Scientist: The site includes a lone tyrosine, set in a loop of an unannotated protein from a freshwater metagenome. The binder is an antibody Fv, numbered sequentially along each chain.

Target: MIKNGIATYPVLGVSIDMKYEGDGALISKSDKAILPGGPAALAGLKGGDIITKFEGRTINSAEELIVAIRAKSVGDKAVLTYIRNGVTSTATVTLQAGK

Starting binder: VH: EVQLVESGGGLVQPGGSLRLSCAASGFTFKFYVVHWVRQAPGKGLEWIGEIDSFDGTTNVHEKFKDRFTISVDKAKNSAYLQMNSLRAEDTAVYYCTRNGEIDLYPNFLAVWGQGTLVTVSS VL: DIQLTQSPSSLSASVGDRVTITCRASESIDDDGVNNLQWYQQKPGKAPKLLIYAASYLESGVPSRFSGSGSGTDFTLTISSLQPEDFATYYCQQNGEYSTFGQGTKLEIK

This is the structural model for those sequences.
């Protein structure tokens, strides 16, 4: 639900490692990197996953992932591709309000 | 080292104006949400408002929105609190603070400045 | 605004005691199973320090004697064995349309 506040924007519910220099967007390697009950948690994402696509768009950096998420709406479903231990997988998330 | 430093506090007369600055180092504001929180002497914390640095969108508590404005200057890596029509009850230490990891907890206040004192006195 | 009421407003305790502080919200802050209720510690003359986020998750670098629990309207901060450095004021915070803080709980070591 969108409230009348201004800081309501779509989130994936992850901590992104802004210092990672490889291709993709690295979710920080901590269990604290995943918002409890949030979109990423419900979709089974974990710290250390590298997001490489979001809604069919290739993600080459943390900034690209942030921009791609911000282009969606709260409540939208989004398909993402991630690498975990060298294995590529997909997940579907339902974006939540970032409050 | 991630750090926020407030400046611009001081003594001002009732009805006056003051602009507080919040300079960031060790990170850039580009995707963070910056909040302003104040604390009157001997009192609790009071949230003033926030700005989403990504798009410049602000949310200022109704109590303050007619007198206080929050802005960010990405080029200077700084946020600002413009305070107008100041009153004695605005006397407080003013903190800027930033949320934690991007796209996770936009409203939990993980990084705080040291605060800057504003005294409104005739 | 969602009002947060902390109990007690102040307390004295001894080193080694288990201390419990409560925070009650005027309406539920549960948002699809996520309870965005934070706890902060503030020492005299210092800025607040984040201890607990999302009701129960310990911020990095915070000692494990601190824990948080609760959901909906009722939340608790617990210090399992009080240390001399835990002498401070504690605030809860919620993230509704506007962010609000509880009035604070002053913890004095006896």
């Amino acid at each position: 639900m969108i409230k009348n506040g201004i800081a309501t924007y779509p989130v994936l519910g992850v901590s992104i490692d802004m210092k990672y220099e490889g291709d993709g967007a690295l979710i920080s390697k901590s269990d604290k990197a995943i918002l409890p009950g949030g979109p990423a948690a419900l979709a089974g994402l974990k710290g250390g996953d590298i997001i490489t696509k979001f809604e069919g768009r290739t993600i080459n950096s943390a900034e690209e992932l942030i921009v791609a998420i911000r282009a969606k709406s709260v409540g939208d479903k989004a398909v993402l591709t991630y690498i975990r231990n060298g294995v590529t997988s997909t997940a579907t998330v339902t974006l939540q309000a970032g409050k | 080292e991630v750090q926020l430093v407030e400046s611009g506090g001081g003594l001002v007369q009732p009805g006056g104006s003051l602009r507080l600055s919040c300079a960031a180092s060790g990170f850039t504001f580009k995707f963070y949400v910056v909040h302003w929180v104040r604390q009157a002497p001997g009192k609790g914390l009071e949230w003033i408002g926030e700005i989403d640095s990504f798009d410049g969108t602000t949310n200022v508590h109704e109590k303050f929105k007619d007198r206080f404005t929050i802005s960010v200057d990405k080029a200077k890596n700084s946020a600002y609190l413009q305070m107008n029509s100041l009153r004695a009850e605005d006397t407080a230490v003013y903190y800027c603070t930033r949320n934690g990891e991007i796209d996770l907890y936009p409203n939990f206040l993980a990084v705080w400045g040291q605060g800057t004192l504003v005294t409104v006195s005739s | 605004d969602i009002q947060l009421t902390q109990s007690p407003s102040s307390l004295s305790a001894s080193v080694g005691d288990r201390v419990t502080i409560t925070c009650r919200a005027s309406e539920s802050i549960d948002d699809d199973g996520v309870n965005n209720l934070q706890w902060y510690q503030q020492k005299p003359g210092k800025a607040p320090k984040l201890l607990i986020y999302a009701a129960s998750y310990l911020e990095s670098g915070v000692p494990s004697r601190f824990s948080g629990s609760g959901s909906g309207t009722d939340f608790t901060l617990t210090i399992s064995s009080l240390q001399p450095e835990d002498f401070a004021t504690y605030y809860c915070q919620q993230n509704g349309e506007y962010s609000t803080f509880g009035q604070g709980t002053k913890l004095e070591i006896k």

Where does the binder sit?

Colleague: All structures and binding effects here are computed, and none is measured. Heavy-chain CDR-H1 meets that tyrosine, target Tyr9, and joins CDR-H2 against the helix carrying Glu63, Ile66, Val67 and Arg70. CDR-H3 follows the target loop from Val11 to Ser15, while the light chain reaches Lys32, Pro36 and the terminal Lys99.

Scientist: True or false: light-chain Asn36His is predicted to boost affinity.

Colleague: False; predicted affinity stays level. In CDR-L1, asparagine rests against target Lys99 and hydrogen-bonds to its backbone, whereas histidine only grazes it. That bond seems dispensable, and we keep the starting design.

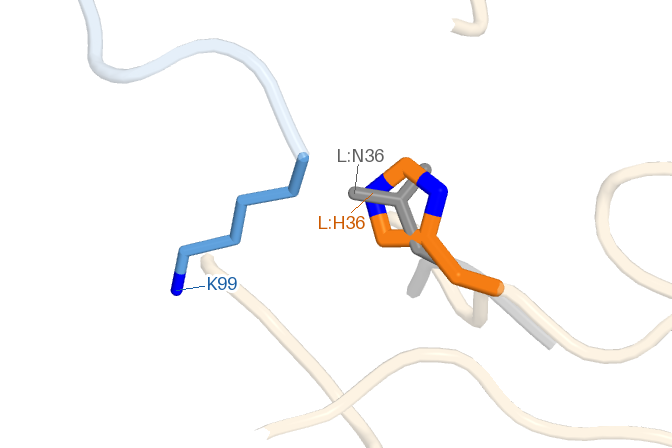
Light-chain Asn36His near target Lys99, with the old side chain gray, the new one orange and the target's residues blue. Each close-up shows one of several predicted models, with close polar atoms joined by dashes; the text goes by what most predictions agree on, which may be fewer bonds.

Scientist: Is the heavy-chain Leu104Val mutant likely to gain or lose affinity?

Colleague: Likely neither. This CDR-H3 leucine touches target Gly13, Val14 and Leu35. The smaller valine gives up Val14 but picks up Val11 and Lys99, including a backbone hydrogen bond to the latter. The exchange appears even, so leucine stays.

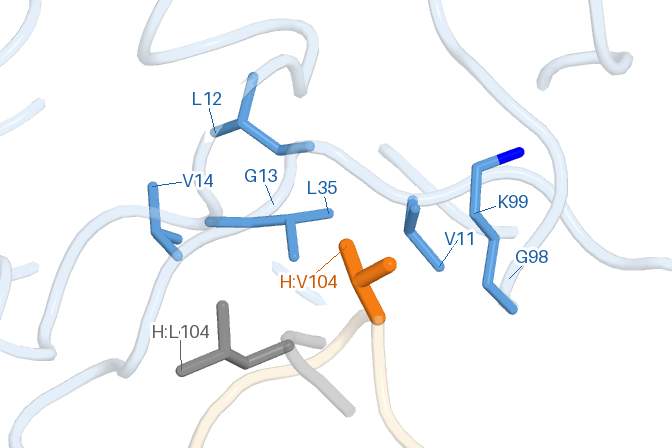
Heavy-chain Leu104Val among target Val11, Gly13, Val14, Leu35 and Lys99.

Scientist: Weaker or stronger: heavy-chain Asp103Thr with light-chain Tyr53Glu/Tyr57Asp?

Colleague: Weaker, by prediction. Asp103 in CDR-H3 nestles against target Val11 and Leu12 and hydrogen-bonds to the Leu12 backbone. Threonine loses these contacts, turning to Val14 and Ile66. In the light chain, framework Glu53 gains a salt bridge to target Lys32, but Asp57 in CDR-L2 abandons the tyrosine's contact with Pro36. Either loss could matter, and we keep none of these substitutions.

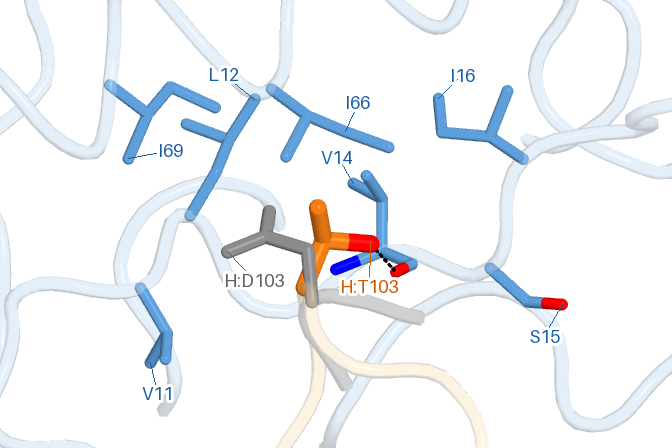
Heavy-chain Asp103Thr with target Val11, Leu12, Val14 and Ile66.

Scientist: Does heavy-chain Val33Phe represent an improvement in predicted binding?

Colleague: Yes, an improvement. Both side chains lie against target Tyr9 from CDR-H1, but an aromatic ring plausibly covers the tyrosine better than a short valine can. Elsewhere, heavy-chain Asn107 gains a backbone hydrogen bond to target Lys99, and heavy-chain Thr57 moves from target Ile6 to Ile2. This becomes the best design so far, and the next mutant builds on it.

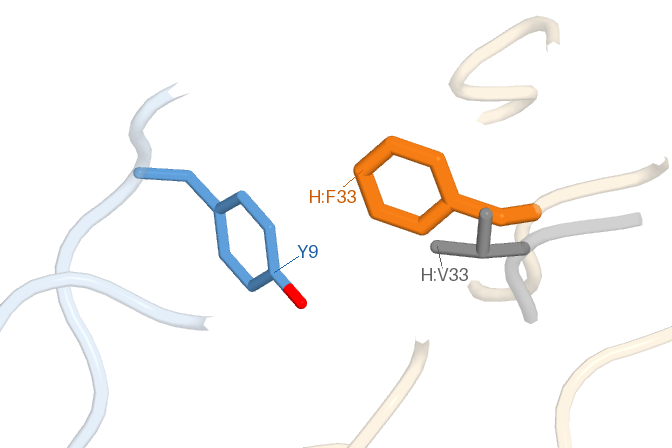
Heavy-chain Val33Phe beside target Tyr9.

Scientist: For deciding what to keep, should light-chain Leu58Met bind worse than the best design so far?

Colleague: No, it should bind about the same. This CDR-L2 leucine only brushes target Lys32, and methionine finds no lasting partner. The pose shifts, but there is apparently little to lose at this edge. Leucine stays.

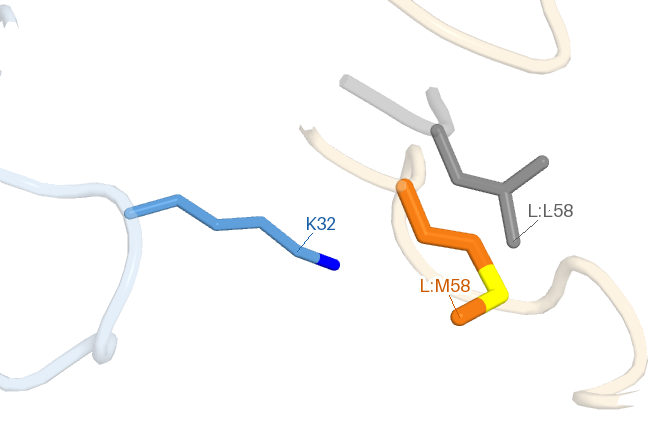
Light-chain Leu58Met near target Lys32.

Scientist: True or false: heavy-chain Thr58Met would raise the computed affinity.

Colleague: False; computed affinity holds steady. Threonine and methionine alike make only glancing contact with target Ile2 from CDR-H2. A longer hydrophobic side chain probably has nothing to fill here, so we leave it out.

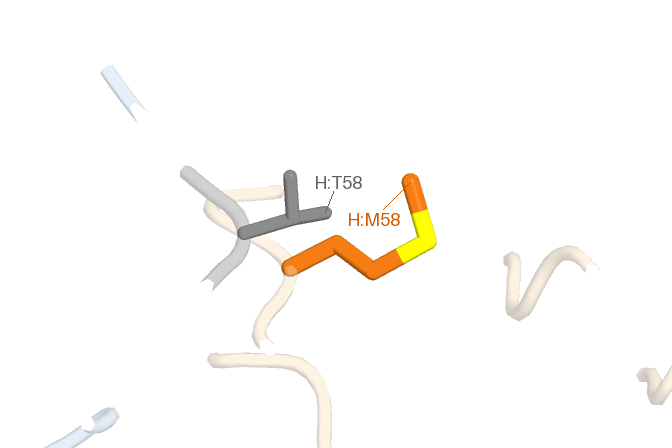
Heavy-chain Thr58Met, with no target residue close enough to be drawn.

Scientist: Assess whether heavy-chain Phe31His/Asp52Leu/Tyr105Asn is likely to gain or lose affinity.

Colleague: Likely to lose a great deal. In CDR-H1, His31 hydrogen-bonds to target Glu63 and touches Met18, but loses phenylalanine's contact with Ile66. In CDR-H2, Leu52 still meets target Arg70 but cannot form aspartate's salt bridge. In CDR-H3, Asn105 gives up tyrosine's contact with target Leu35. The pose also shifts. Hydrophobic and charge pairings suffer together, so no single substitution can take the blame, and all are dropped.

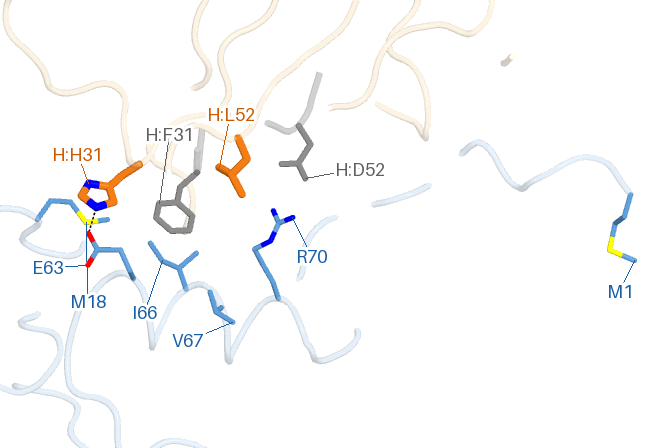
Heavy-chain Phe31His/Asp52Leu with target Met18, Glu63, Ile66 and Arg70.

Scientist: Weaker or stronger: the binder with heavy-chain Thr57Ser?

Colleague: Neither, in the predictions. Serine lacks threonine's methyl group and loses its CDR-H2 contact with target Ile2. That contact also vanishes in other mutants that hold level, so it seems to be worth little. We keep threonine.

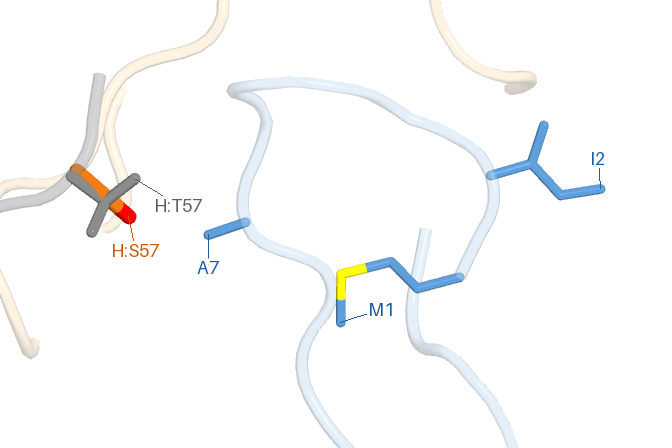
Heavy-chain Thr57Ser near target Met1, Ile2 and Ala7.

Scientist: Is heavy-chain Asp103Ser an improvement in modelled binding?

Colleague: No, a regression. In the best design so far, aspartate touches target Val11, Leu12 and Ile16, and its side chain hydrogen-bonds to the backbone of Leu12, Gly13 and Val14. Serine keeps the backbone-to-backbone bonds and touches Val14, but loses the rest, and the pose shifts. It is probably too short to reach into the loop, so aspartate stays.

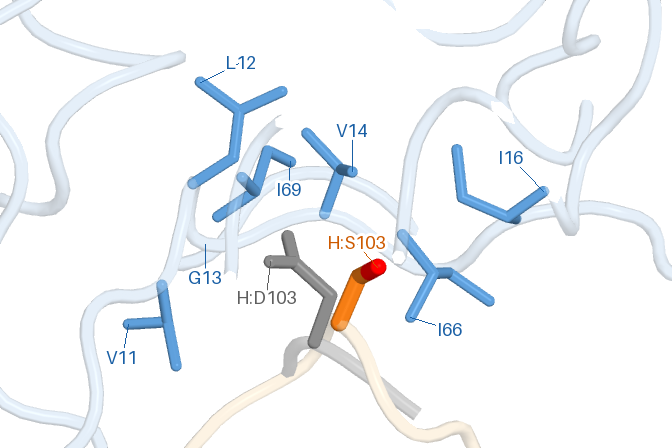
Heavy-chain Asp103Ser beside target Val11, Leu12, Gly13, Val14 and Ile16.

Scientist: Should heavy-chain Phe31Tyr with light-chain Asp31His/Tyr53Asp bind worse than the best design so far?

Colleague: Yes, it is expected to bind worse. Heavy-chain Tyr31 retains target Glu63 and Ile66, adding Met18 and a hydrogen bond to Glu63. Light-chain Asp53 gains a salt bridge to target Lys32, but light-chain His31 in CDR-L1 loses aspartate's bridge to Lys99. The pose shifts, and heavy-chain Glu50 pairs with that lysine instead. The contacts reveal no clear culprit, and the set is dropped.

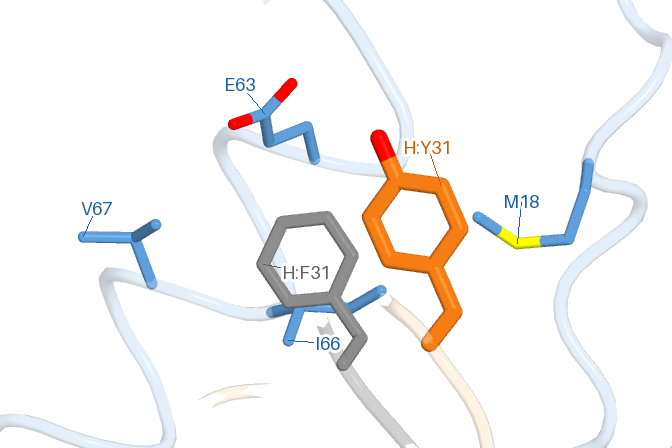
Heavy-chain Phe31Tyr with target Met18, Glu63, Ile66 and Val67.

Scientist: True or false: heavy-chain Phe31Ser is predicted to boost affinity.

Colleague: False; predicted affinity falls sharply. Phenylalanine lies against Glu63 and Ile66 on the target helix, while serine only skims Ile66 and Arg70. This substitution comes alone, which argues that covering the helix with a large, nonpolar side chain matters greatly. Phenylalanine stays.

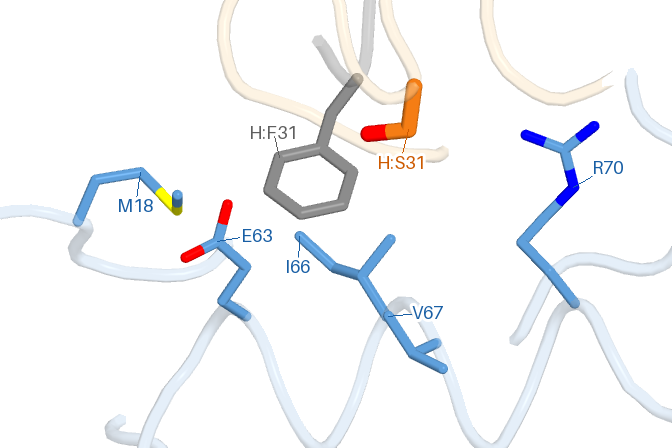
Heavy-chain Phe31Ser facing target Glu63, Ile66 and Arg70.

Scientist: Is heavy-chain Glu101Tyr likely to gain or lose affinity?

Colleague: Likely neither; affinity probably holds. This CDR-H3 glutamate hydrogen-bonds to target Ser15, and tyrosine simply leans against it. Nearby, heavy-chain Asp103 loses its backbone-to-backbone bonds with target Gly13 and Val14 at no evident net cost. The best design so far is unchanged.

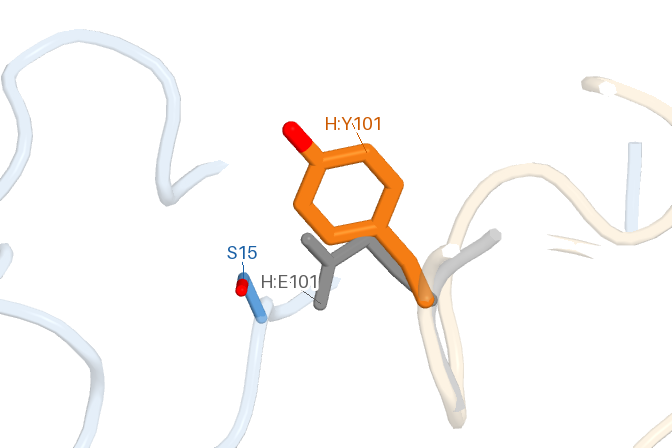
Heavy-chain Glu101Tyr beside target Ser15.

Scientist: Weaker or stronger: heavy-chain Glu101Thr?

Colleague: Neither, as modelled. Threonine also replaces the hydrogen bond to target Ser15 with simple contact. With both a large and a small side chain tolerated, the position seems to require neither charge nor a particular size. Glutamate stays for lack of any gain.

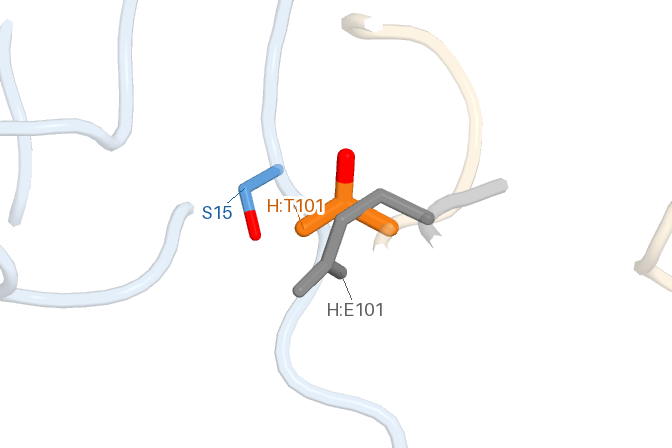
Heavy-chain Glu101Thr beside target Ser15.

Scientist: Does heavy-chain Phe33Asn/Asn59Lys with light-chain Asp31Asn improve predicted binding?

Colleague: No, it is a step back. Heavy-chain Asn33 scarcely reaches target Tyr9, where phenylalanine sits snugly. Heavy-chain position 59, in CDR-H2, stays marginal, trading a faint contact with target Ile2 for one with Gly5. Light-chain Asn31 lacks the charge for the salt bridge to target Lys99. Losing the ring fits the earlier result at position 33, but the bridge may count too. None is kept.

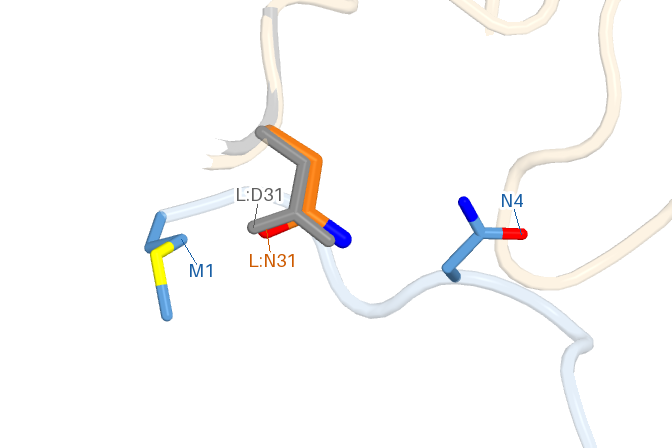
Light-chain Asp31Asn near target Met1 and Asn4, with the old binder laid onto the new pose.

Scientist: Would you expect heavy-chain Asp103Gln to bind worse than the best design so far?

Colleague: No, I expect about the same. Like aspartate, glutamine touches target Val11 and Ile16 and hydrogen-bonds to the Leu12 backbone. It gives up the side-chain bonds to Gly13 and Val14 but bonds to the Pro10 backbone and reaches Ile69. Serine and threonine both miss the Leu12 bond, so polar reach seems more important than negative charge. Aspartate is retained.

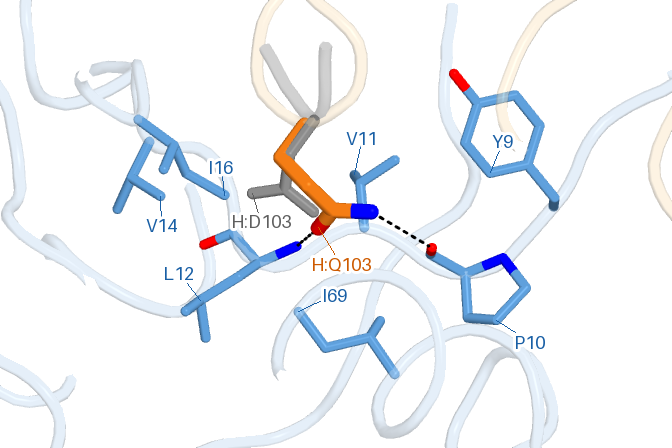
Heavy-chain Asp103Gln among target Pro10, Val11, Leu12, Val14, Ile16 and Ile69.

Scientist: True or false: heavy-chain Glu101Ser/Ile102Val/Leu104Met would boost modelled affinity.

Colleague: True, modelled affinity goes up. Along CDR-H3, Ser101 touches target Ser15 without glutamate's hydrogen bond, and Val102 keeps isoleucine's contacts with target Met18 and Ile66. Met104 loses leucine's backbone bond to target Val14 but still touches Val14, Ser15 and Leu35, and extends to Ala33. Its flexible side chain may fit that patch better, though no mutant isolates it. Together they make the new best design so far.

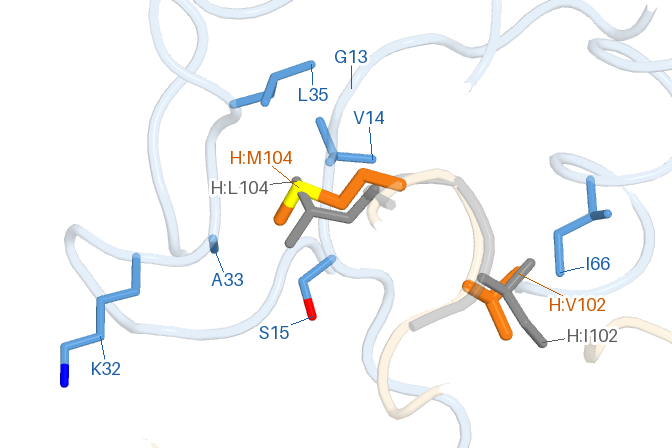
Heavy-chain Leu104Met and Ile102Val with target Val14, Ser15, Ala33, Leu35 and Ile66.

Scientist: Assess whether heavy-chain Tyr32Leu is likely to gain or lose affinity.

Colleague: Likely to lose heavily. This CDR-H1 tyrosine only grazes target Met18, leucine makes no stable contact, and heavy-chain Asp103 loses touch with target Ile16. Those changes hardly explain so large a drop. The tyrosine may brace the binder's own loops, and it stays.

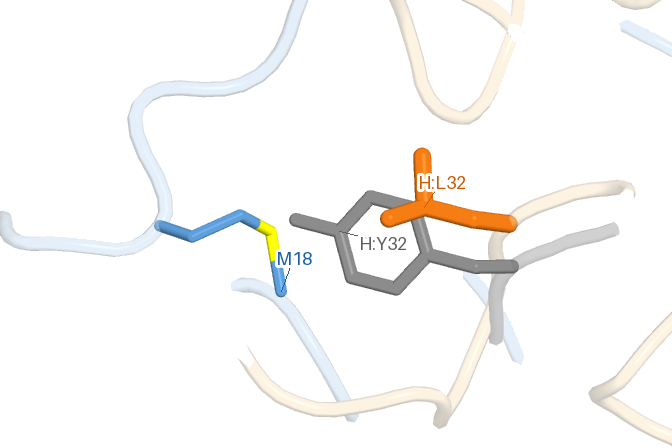
Heavy-chain Tyr32Leu near target Met18.

Scientist: Which design comes out best overall?

Colleague: The one with heavy-chain Val33Phe/Glu101Ser/Ile102Val/Leu104Met and the original light chain. Its interface is confidently modelled, and it is predicted to bind better than the starting design.

Final binder: VH: EVQLVESGGGLVQPGGSLRLSCAASGFTFKFYFVHWVRQAPGKGLEWIGEIDSFDGTTNVHEKFKDRFTISVDKAKNSAYLQMNSLRAEDTAVYYCTRNGSVDMYPNFLAVWGQGTLVTVSS VL: DIQLTQSPSSLSASVGDRVTITCRASESIDDDGVNNLQWYQQKPGKAPKLLIYAASYLESGVPSRFSGSGSGTDFTLTISSLQPEDFATYYCQQNGEYSTFGQGTKLEIK

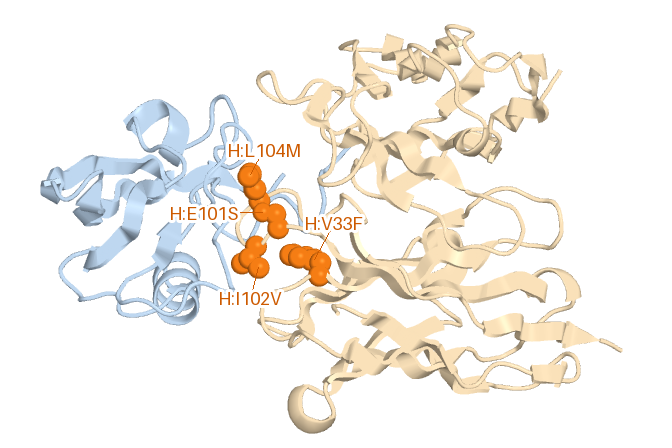
The final complex, with the target pale blue, the binder pale orange and side chains that differ from the start as orange spheres.

Scientist: So what does this target want from a binder?

Colleague: The predictions favor phenylalanine at heavy-chain 31 against the target helix, phenylalanine at heavy-chain 33 against Tyr9, and tyrosine between them at 32. At heavy-chain 103 they favor a polar side chain that reaches the backbone around target Leu12, as aspartate and glutamine do. Hydrophobic neighbors at 102 and 104 cover target Met18, Ile66 and Leu35, and do best as valine and methionine together with heavy-chain Ser101.

The best design also pairs heavy-chain Lys30 and Asp52 with target Glu63 and Arg70, and light-chain Asp31 and Asp32 with target Lys99, though no mutant isolates those salt bridges. Substitutions at heavy-chain 57 and 58 or light-chain 36 and 58 change little. The predictions argue against shrinking the CDR-H1 aromatics, shortening heavy-chain 103, or counting on a new salt bridge to target Lys32 to offset losses elsewhere.